# Designing a nanobody against a Cytophagia acyl-CoA-binding protein

The target, an acyl-CoA-binding protein from Cytophagia: MSLQDTFENAVKSAHSLNDRPSNDNLLKMYGLYKQATEGDNNEEPPGGFDFKAAAKHNAWKKLEGTSKEDAMTQYIDLIEQLKSA

The starting nanobody: QVQLQESGGGLVQAGGSLRLSCAASGITFNSLALAWYRQTPGKQRERIAIINSEGKAKYVDSVKGRFTISRDDAKNTMYLQMNSLIPEDTAVYYCNLRRISLGTVTEFWGRGTQVTVSS

Modelled complex:
Amino acid sequence: MSLQDTFENAVKSAHSLNDRPSNDNLLKMYGLYKQATEGDNNEEPPGGFDFKAAAKHNAWKKLEGTSKEDAMTQYIDLIEQLKSA
Amino acid sequence: QVQLQESGGGLVQAGGSLRLSCAASGITFNSLALAWYRQTPGKQRERIAIINSEGKAKYVDSVKGRFTISRDDAKNTMYLQMNSLIPEDTAVYYCNLRRISLGTVTEFWGRGTQVTVSS
């Protein structure tokens, strides 16, 4: 099974995790997914008091320089960890 | 528009069995976590069983071995088989669908069905 196929299966599994992930893990999942699918975050930071949007922006931005393939691997590992809990 | 409808509740004597169903419209079950919750007056709603899209189920200790959650994604329906019922199982039972996507958790709830277990 290719890395891409394994990543796509992990994304499907992530939608139905038995235990609700912590807010920190939800942000990690978001950042890794965006890095894996879109690469580095080139979006403008959100303004104002939208702390959820800022947290999501930062979770992706801090992965700058991570290859798409490495982000896929990290995402897969995170989902396997969350499935085992 | 998403609608969830529970059925199969009612009055049953201790030791008896009931089978709850939850049918969905406006959403398909594929890739969703499906759960049953119950609530007694004055207490928080408690998740008692959950089943993921791969069919793996988890239960709280108080129902383990007595209750079985299952899903039929082709019929867009999930079930809770409740055996060996005891008066402490008396509650309103709710079906719940959950999706996790893009850092967001989205949940849908049914209106609930009453289960009453008499001694």

The site centres on a target loop, L17 to P21, and neighbouring helical residues, including H15, S16, L26, Y30, Y33 and K56. The binder's CDR2 lies against target S16, N18 and D19, while CDR3 reaches from target H15 across the loop to the tyrosines.

All structures and binding effects here come from computation, not measurement. Numbering runs sequentially along each chain rather than by an antibody scheme. Every mutation is in the binder, and each trial starts from, and is compared with, the best design so far.

## CDR1 and the hydrophobic contacts of CDR3

Would you expect S31->T with L102->P to destabilise the complex? In CDR1, S31 grazes target H15 and S16. In CDR3, L102 rests against target Y30 and Y33, and its backbone hydrogen-bonds to target K56.

Yes, the complex is likely destabilised, and the pair is dropped. Proline still meets both tyrosines, and binder G103 gains a backbone bond to target L26. However, the bond to target K56 disappears, as do the contacts of binder E54 with target S13 and binder R98 with target R20. Proline's rigid ring may reshape CDR3.

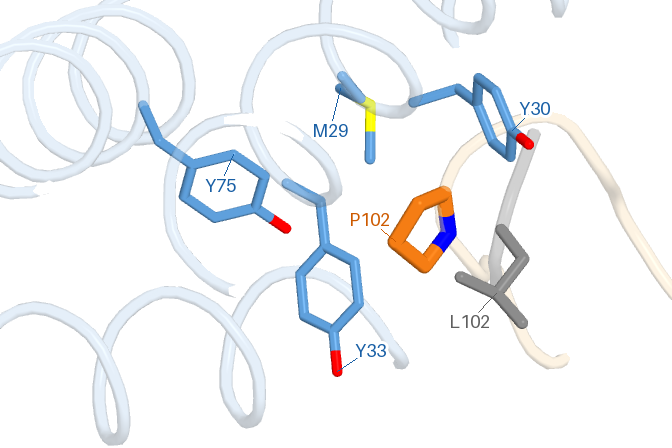
L102->P beside target Y30 and Y33, with the old side chain gray, the new one orange and target residues blue. Each close-up shows one of several predicted models, with close polar atoms joined by dashes; the text counts only contacts that most of the models share.

Is L32->G with L102->P an improvement or a regression? L32, in CDR1, only brushes target S16, while L102 contacts target Y30, Y33 and K56.

Neither: predicted binding is on par, so the starting design stays. The bond to target K56 is again traded for one to L26, but the contacts with target S13 and R20 survive. Glycine may be offsetting a cost of proline.

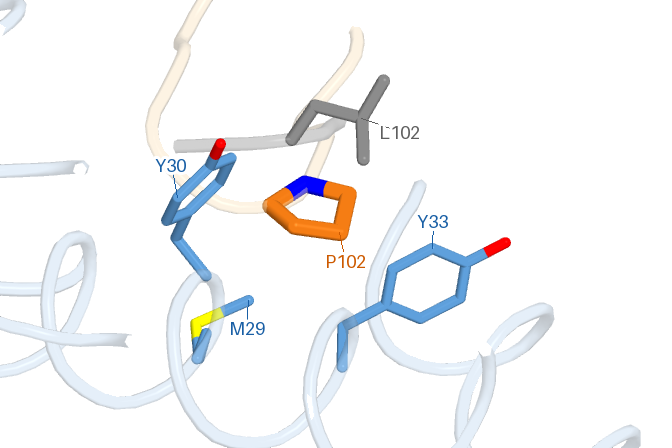
L102->P near target M29, Y30 and Y33.

What is your call on L102->P alone: keep, cut or indifferent? It replaces the same leucine on the target's tyrosines and leaves CDR1 unchanged.

Cut; predicted binding worsens. The bond to target L26 appears, and the same contacts with target K56, S13 and R20 go as in the first trial. Proline is enough to cause the setback, probably by constraining the backbone.

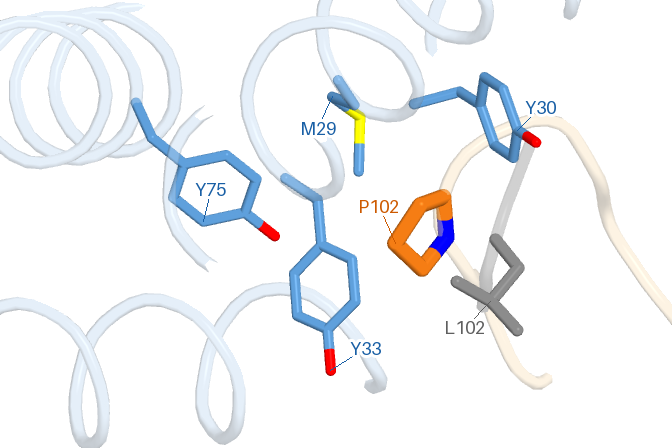
L102->P among target M29, Y30, Y33 and Y75.

Would you expect S31->Y, I51->N and I100->F to destabilise the complex? S31 lightly contacts target H15 and S16, and I51, in CDR2, grazes target N18. I100, in CDR3, nestles against target H15, L17 and P21 and shares a backbone hydrogen bond with that histidine.

Yes, the predicted loss is large, and all three are dropped. No reliable binding arrangement emerges. Phenylalanine may be too bulky for isoleucine's niche, but either of the other mutations could be responsible.

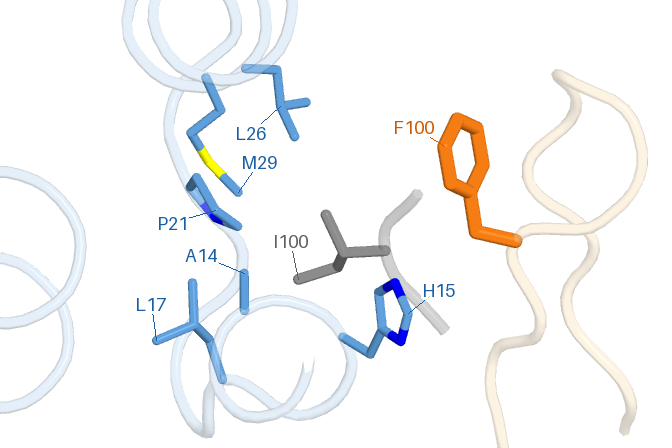
I100->F, laid onto the earlier design's pose, near target H15, L17 and P21.

Is L32->G alone an improvement or a regression? It removes a CDR1 side chain that has only glancing contact with target S16.

A predicted improvement, making this the best design so far. Glycine grazes target H15 and S16, and binder N52 stops packing against target N18. These contacts do not explain the gain, though glycine's flexibility might let CDR1 settle differently.

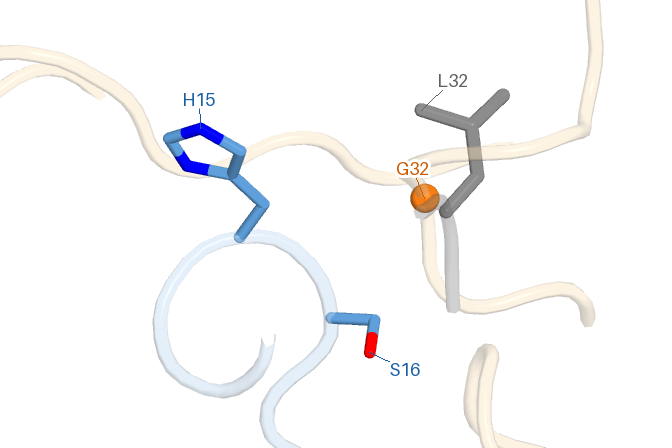
L32->G beside target H15 and S16.

## The CDR3 tip and the target helices

Would you keep, cut or be indifferent to L102->W with T104->W? L102 lies on target Y30 and Y33, and both binder residues hydrogen-bond to target K56.

Cut; predicted binding is far worse. The binder has no dependable placement, so its new contacts are unknown. Two tryptophans may overcrowd the tip, and the threonine hydroxyl, a good partner for lysine, is gone.

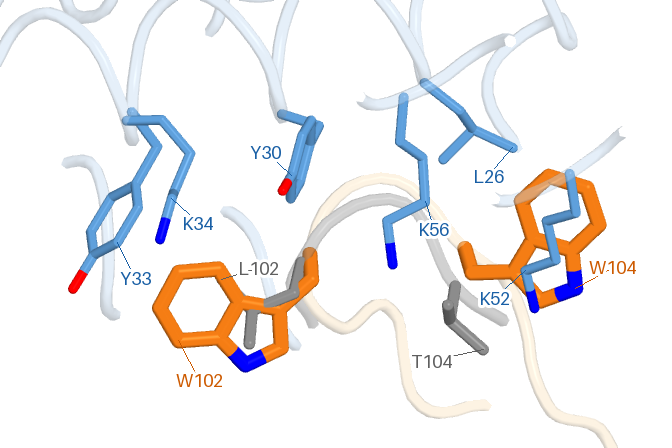
L102->W and T104->W near target Y30, Y33, K52 and K56.

Would you expect V105->I to destabilise the complex? This CDR3 valine sits against target R20 and L26.

No, stability likely stays the same, and valine is retained. Isoleucine reaches the same partners, although binder R47 loses its salt bridge to target D19 and binder R98 its packing against target R20. The position seems to tolerate an extra carbon without profiting from it.

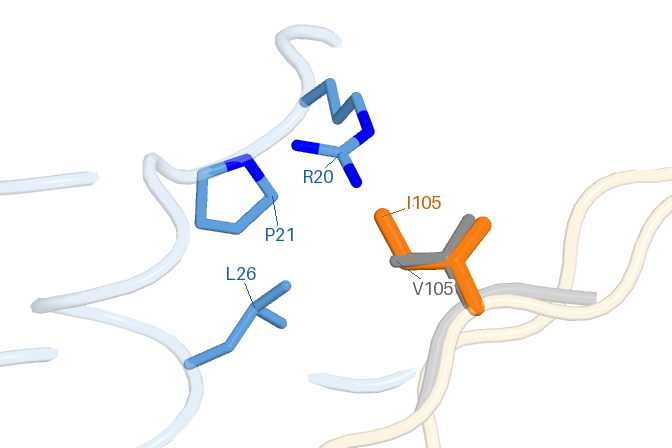
V105->I beside target R20, P21 and L26.

Is I50->Y with L102->Y an improvement or a regression? I50, in CDR2, leans on target N18, and L102 on target Y30 and Y33.

A large predicted regression, so neither is kept. The modelled complex is too uncertain to show contacts. Aromatic rings may fit poorly where compact aliphatic side chains sit, but the two effects cannot be separated.

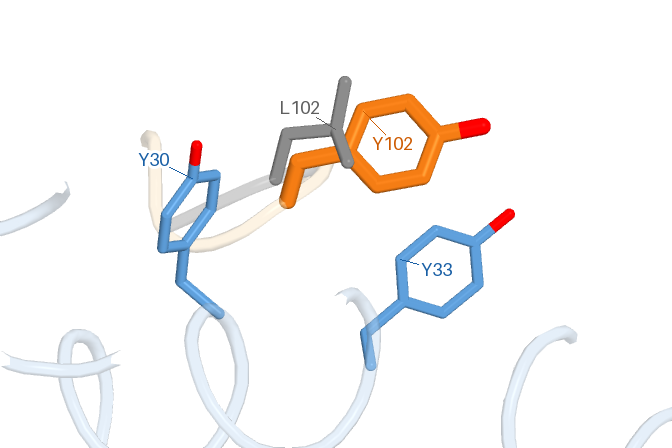
L102->Y next to target Y30 and Y33.

What is your call on G103->L, T104->E and V105->L: keep, cut or indifferent? G103 skims target L26, Y30 and K56, T104 hydrogen-bonds to that lysine, and V105 meets target R20 and L26.

Cut; expected binding falls sharply, with no convincing bound structure. Glutamate could in principle pair with the lysine, so crowding by the leucines is a plausible cause, though no mutation is isolated.

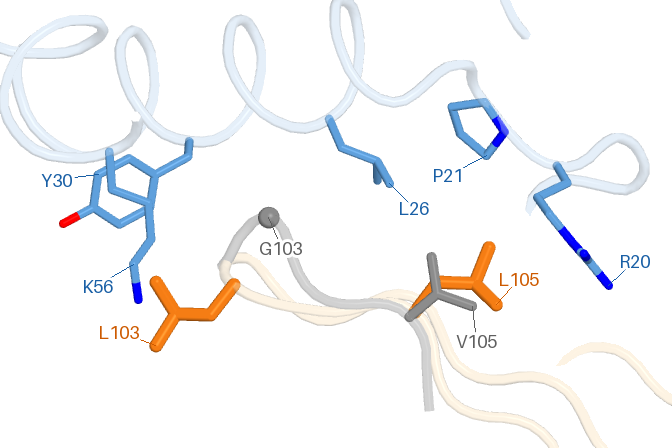
G103->L and V105->L near target R20, L26, Y30 and K56.

Would you expect G103->S to destabilise the complex? It adds a small polar side chain where glycine just reaches target L26, Y30 and K56.

Yes, the complex is likely destabilised, so glycine stays. Serine presses against target L26 and Y30, but binder L102 loses its backbone bond to target K56. In CDR2, the binder's own K56 and K58 lose contacts with target N18. Even a small side chain here may shift the whole binder.

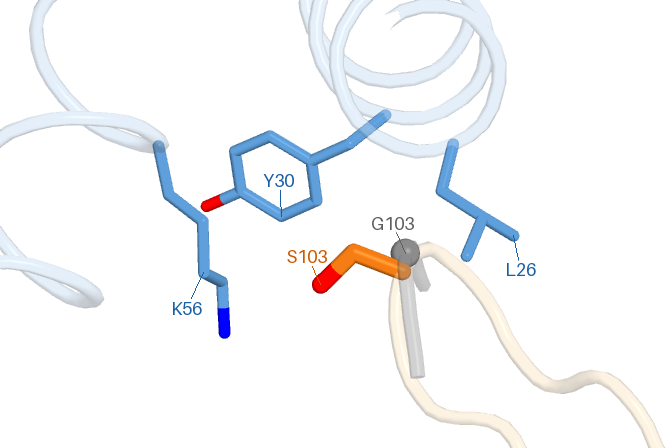
G103->S beside target L26, Y30 and K56.

## CDR2 and CDR3 around the target loop

Is the combination of N52->R, L102->I and V105->L an improvement or a regression? N52, in CDR2, lies against target S16 and makes a backbone hydrogen bond to target N18. L102 meets the target's tyrosines, and V105 its R20 and L26.

A large predicted regression, and the set is discarded. No trustworthy binding geometry appears. Arginine may be too long for asparagine's place, although the altered branching in CDR3 could also matter.

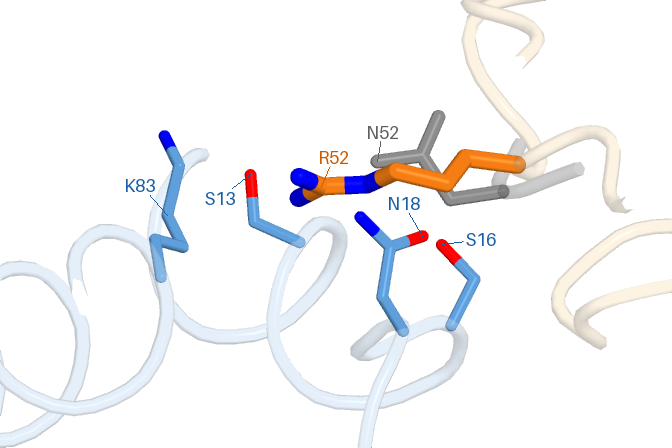
N52->R near target S13, S16, N18 and K83.

Would you keep, cut or be indifferent to R98->D? This CDR3 arginine hydrogen-bonds to the backbone of target L17 and N18 and lies against target R20.

Cut; modelled binding is much worse, and the binder's position becomes uncertain. Aspartate is short and cannot donate hydrogen bonds to backbone carbonyls, so it probably loses hold of the loop. Its charge may also repel target D19.

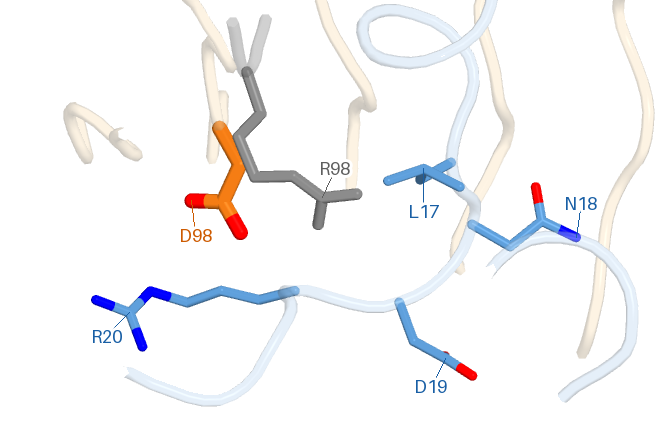
R98->D beside target L17, N18, D19 and R20.

Would you expect G32->K, I50->W and I51->V to destabilise the complex? G32 brushes target H15 and S16, while I50 rests on target N18 and I51 only grazes it.

Yes, the predicted destabilisation is severe, and none is kept. Each new residue retains its predecessor's contacts, but binder K56 and K58 let go of target N18, and K58 loses its salt bridge to target D19. Tryptophan may wedge CDR2 away from the loop, though it is not tested alone.

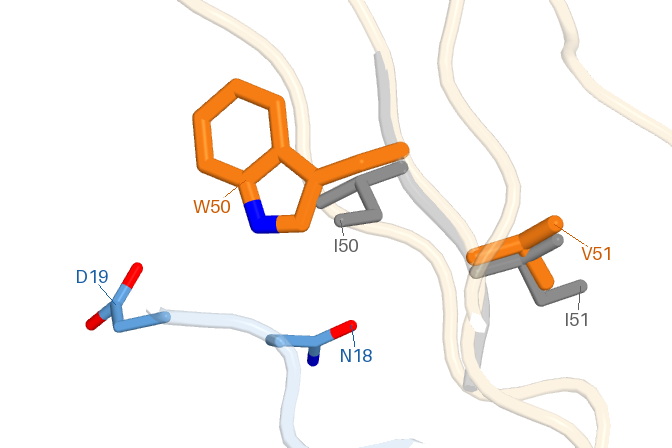
I50->W and I51->V near target N18 and D19.

Is N52->S with L102->F an improvement or a regression? N52 contacts target S16 and N18, and L102 sits against target Y30 and Y33.

A large predicted regression, so both are dropped. There is no credible bound arrangement to inspect. Serine may leave a gap at the loop, or phenylalanine may fit poorly against the tyrosines.

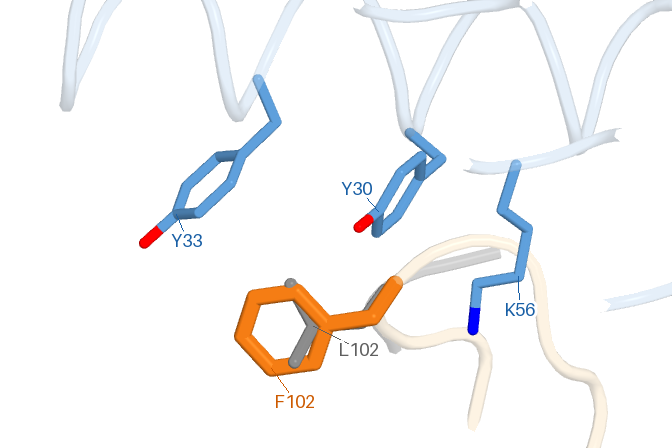
L102->F beside target Y30, Y33 and K56.

## Polar contacts across the site

What is your call on T28->F, S101->D and G103->L: keep, cut or indifferent? T28, in CDR1, has no lasting target contact. In CDR3, S101 grazes target H15, and G103 skims target L26, Y30 and K56.

Cut; predicted binding worsens. F28 and D101 add no contacts. Leucine packs against target L26, L27, Y30 and K56, yet binder N52, K56 and K58 all lose contacts with target N18. As with serine at 103, extra packing seems to cost CDR2 its grip.

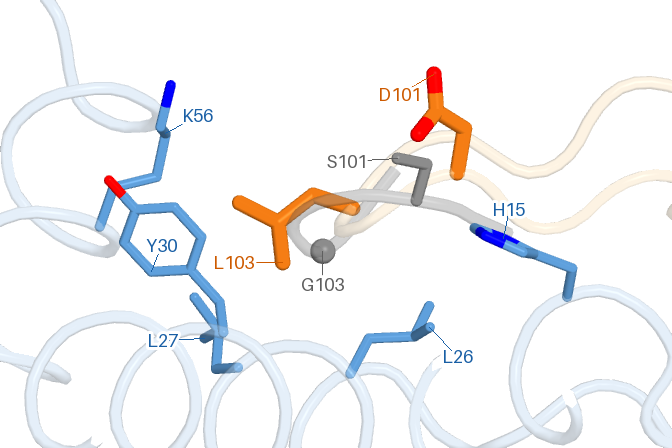
G103->L and S101->D near target H15, L26, L27, Y30 and K56.

Would you expect S31->T with T104->D to destabilise the complex? S31 lightly touches target H15 and S16, and T104 hydrogen-bonds to target K56.

No, the complex is likely stabilised, and both mutations join G32 in the best design so far. Aspartate forms salt bridges with target K52 and K56, T31 only grazes target H15, and binder N52 regains its packing against target N18. Charge pairing is a plausible explanation, though the trial does not separate the two mutations.

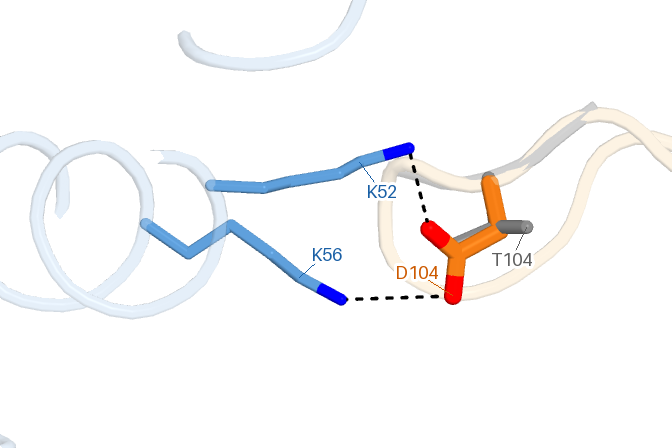
T104->D beside target K52 and K56.

Is the combination of G32->M, S53->A and S101->D an improvement or a regression? G32 brushes target H15 and S16, and S101 just reaches that histidine. S53, in CDR2, hydrogen-bonds to target S16 through both backbone and side chain.

A predicted improvement, and all three are carried forward. Alanine keeps the backbone bond, suggesting that the hydroxyl is dispensable. M32 and D101 make only glancing contact, but binder R99 now packs against and hydrogen-bonds to target H15. Aspartate may help orient that arginine, although no single mutation can take the credit.

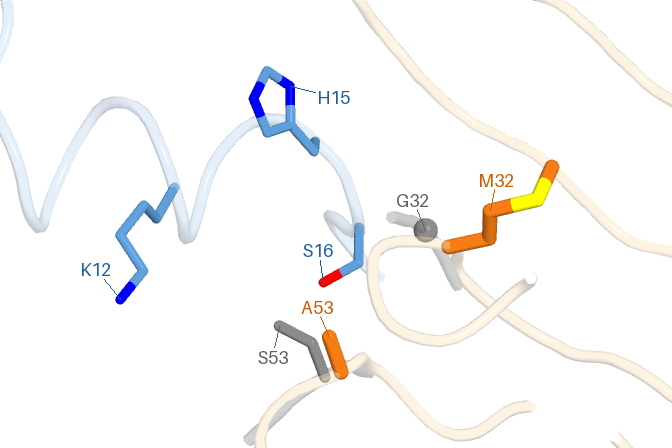
S53->A and G32->M near target K12, H15 and S16.

Would you keep, cut or be indifferent to N52->Y? The asparagine fits against target S16 and N18, with a backbone hydrogen bond to the latter.

Cut; predicted binding is far worse, and no well-defined complex emerges. The ring may be too large. Since variants carrying arginine or the smaller serine also fare badly, albeit alongside other mutations, asparagine's particular shape and polarity may matter.

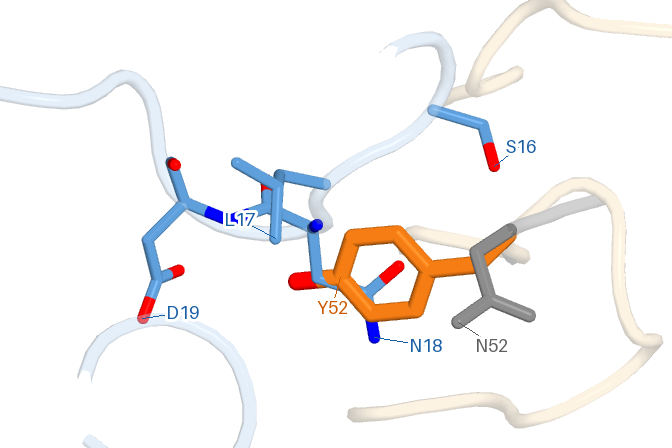
N52->Y, laid onto the earlier design's pose, near target S16, L17, N18 and D19.

## The whole interface

The best design overall: QVQLQESGGGLVQAGGSLRLSCAASGITFNTMALAWYRQTPGKQRERIAIINAEGKAKYVDSVKGRFTISRDDAKNTMYLQMNSLIPEDTAVYYCNLRRIDLGDVTEFWGRGTQVTVSS

It carries S31->T, L32->M, S53->A, S101->D and T104->D. Its interface is modelled with confidence, and it is predicted to bind far better than the starting nanobody.

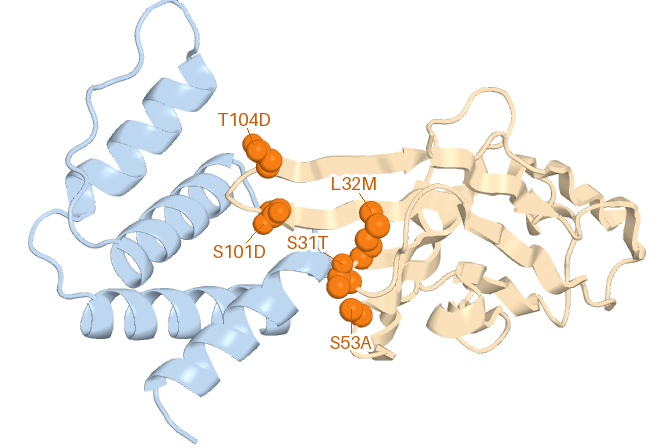
The final complex, with the target pale blue, the binder pale orange and side chains that differ from the start as orange spheres.

The predictions favour a binder that holds the target loop with polar groups: R98 bonding to its backbone, N52 fitting against target S16 and N18, and R47 and K58 pairing with target D19. Nearby, binder R99 engages target H15.

They also favour aliphatic packing by binder I50, I100, L102 and V105, with glycine at 103 and probably aspartate at 104, facing the target's lysines. Binder position 32 accepts both glycine and methionine. They argue against proline at 102, aspartate at 98, tyrosine at 52 and added side chains at 103. Aromatic residues at 50, 100, 102 and 104 also look risky, though they appear only in combinations. Extra packing at the CDR3 tip is not predicted to pay when it loosens the hold on target N18.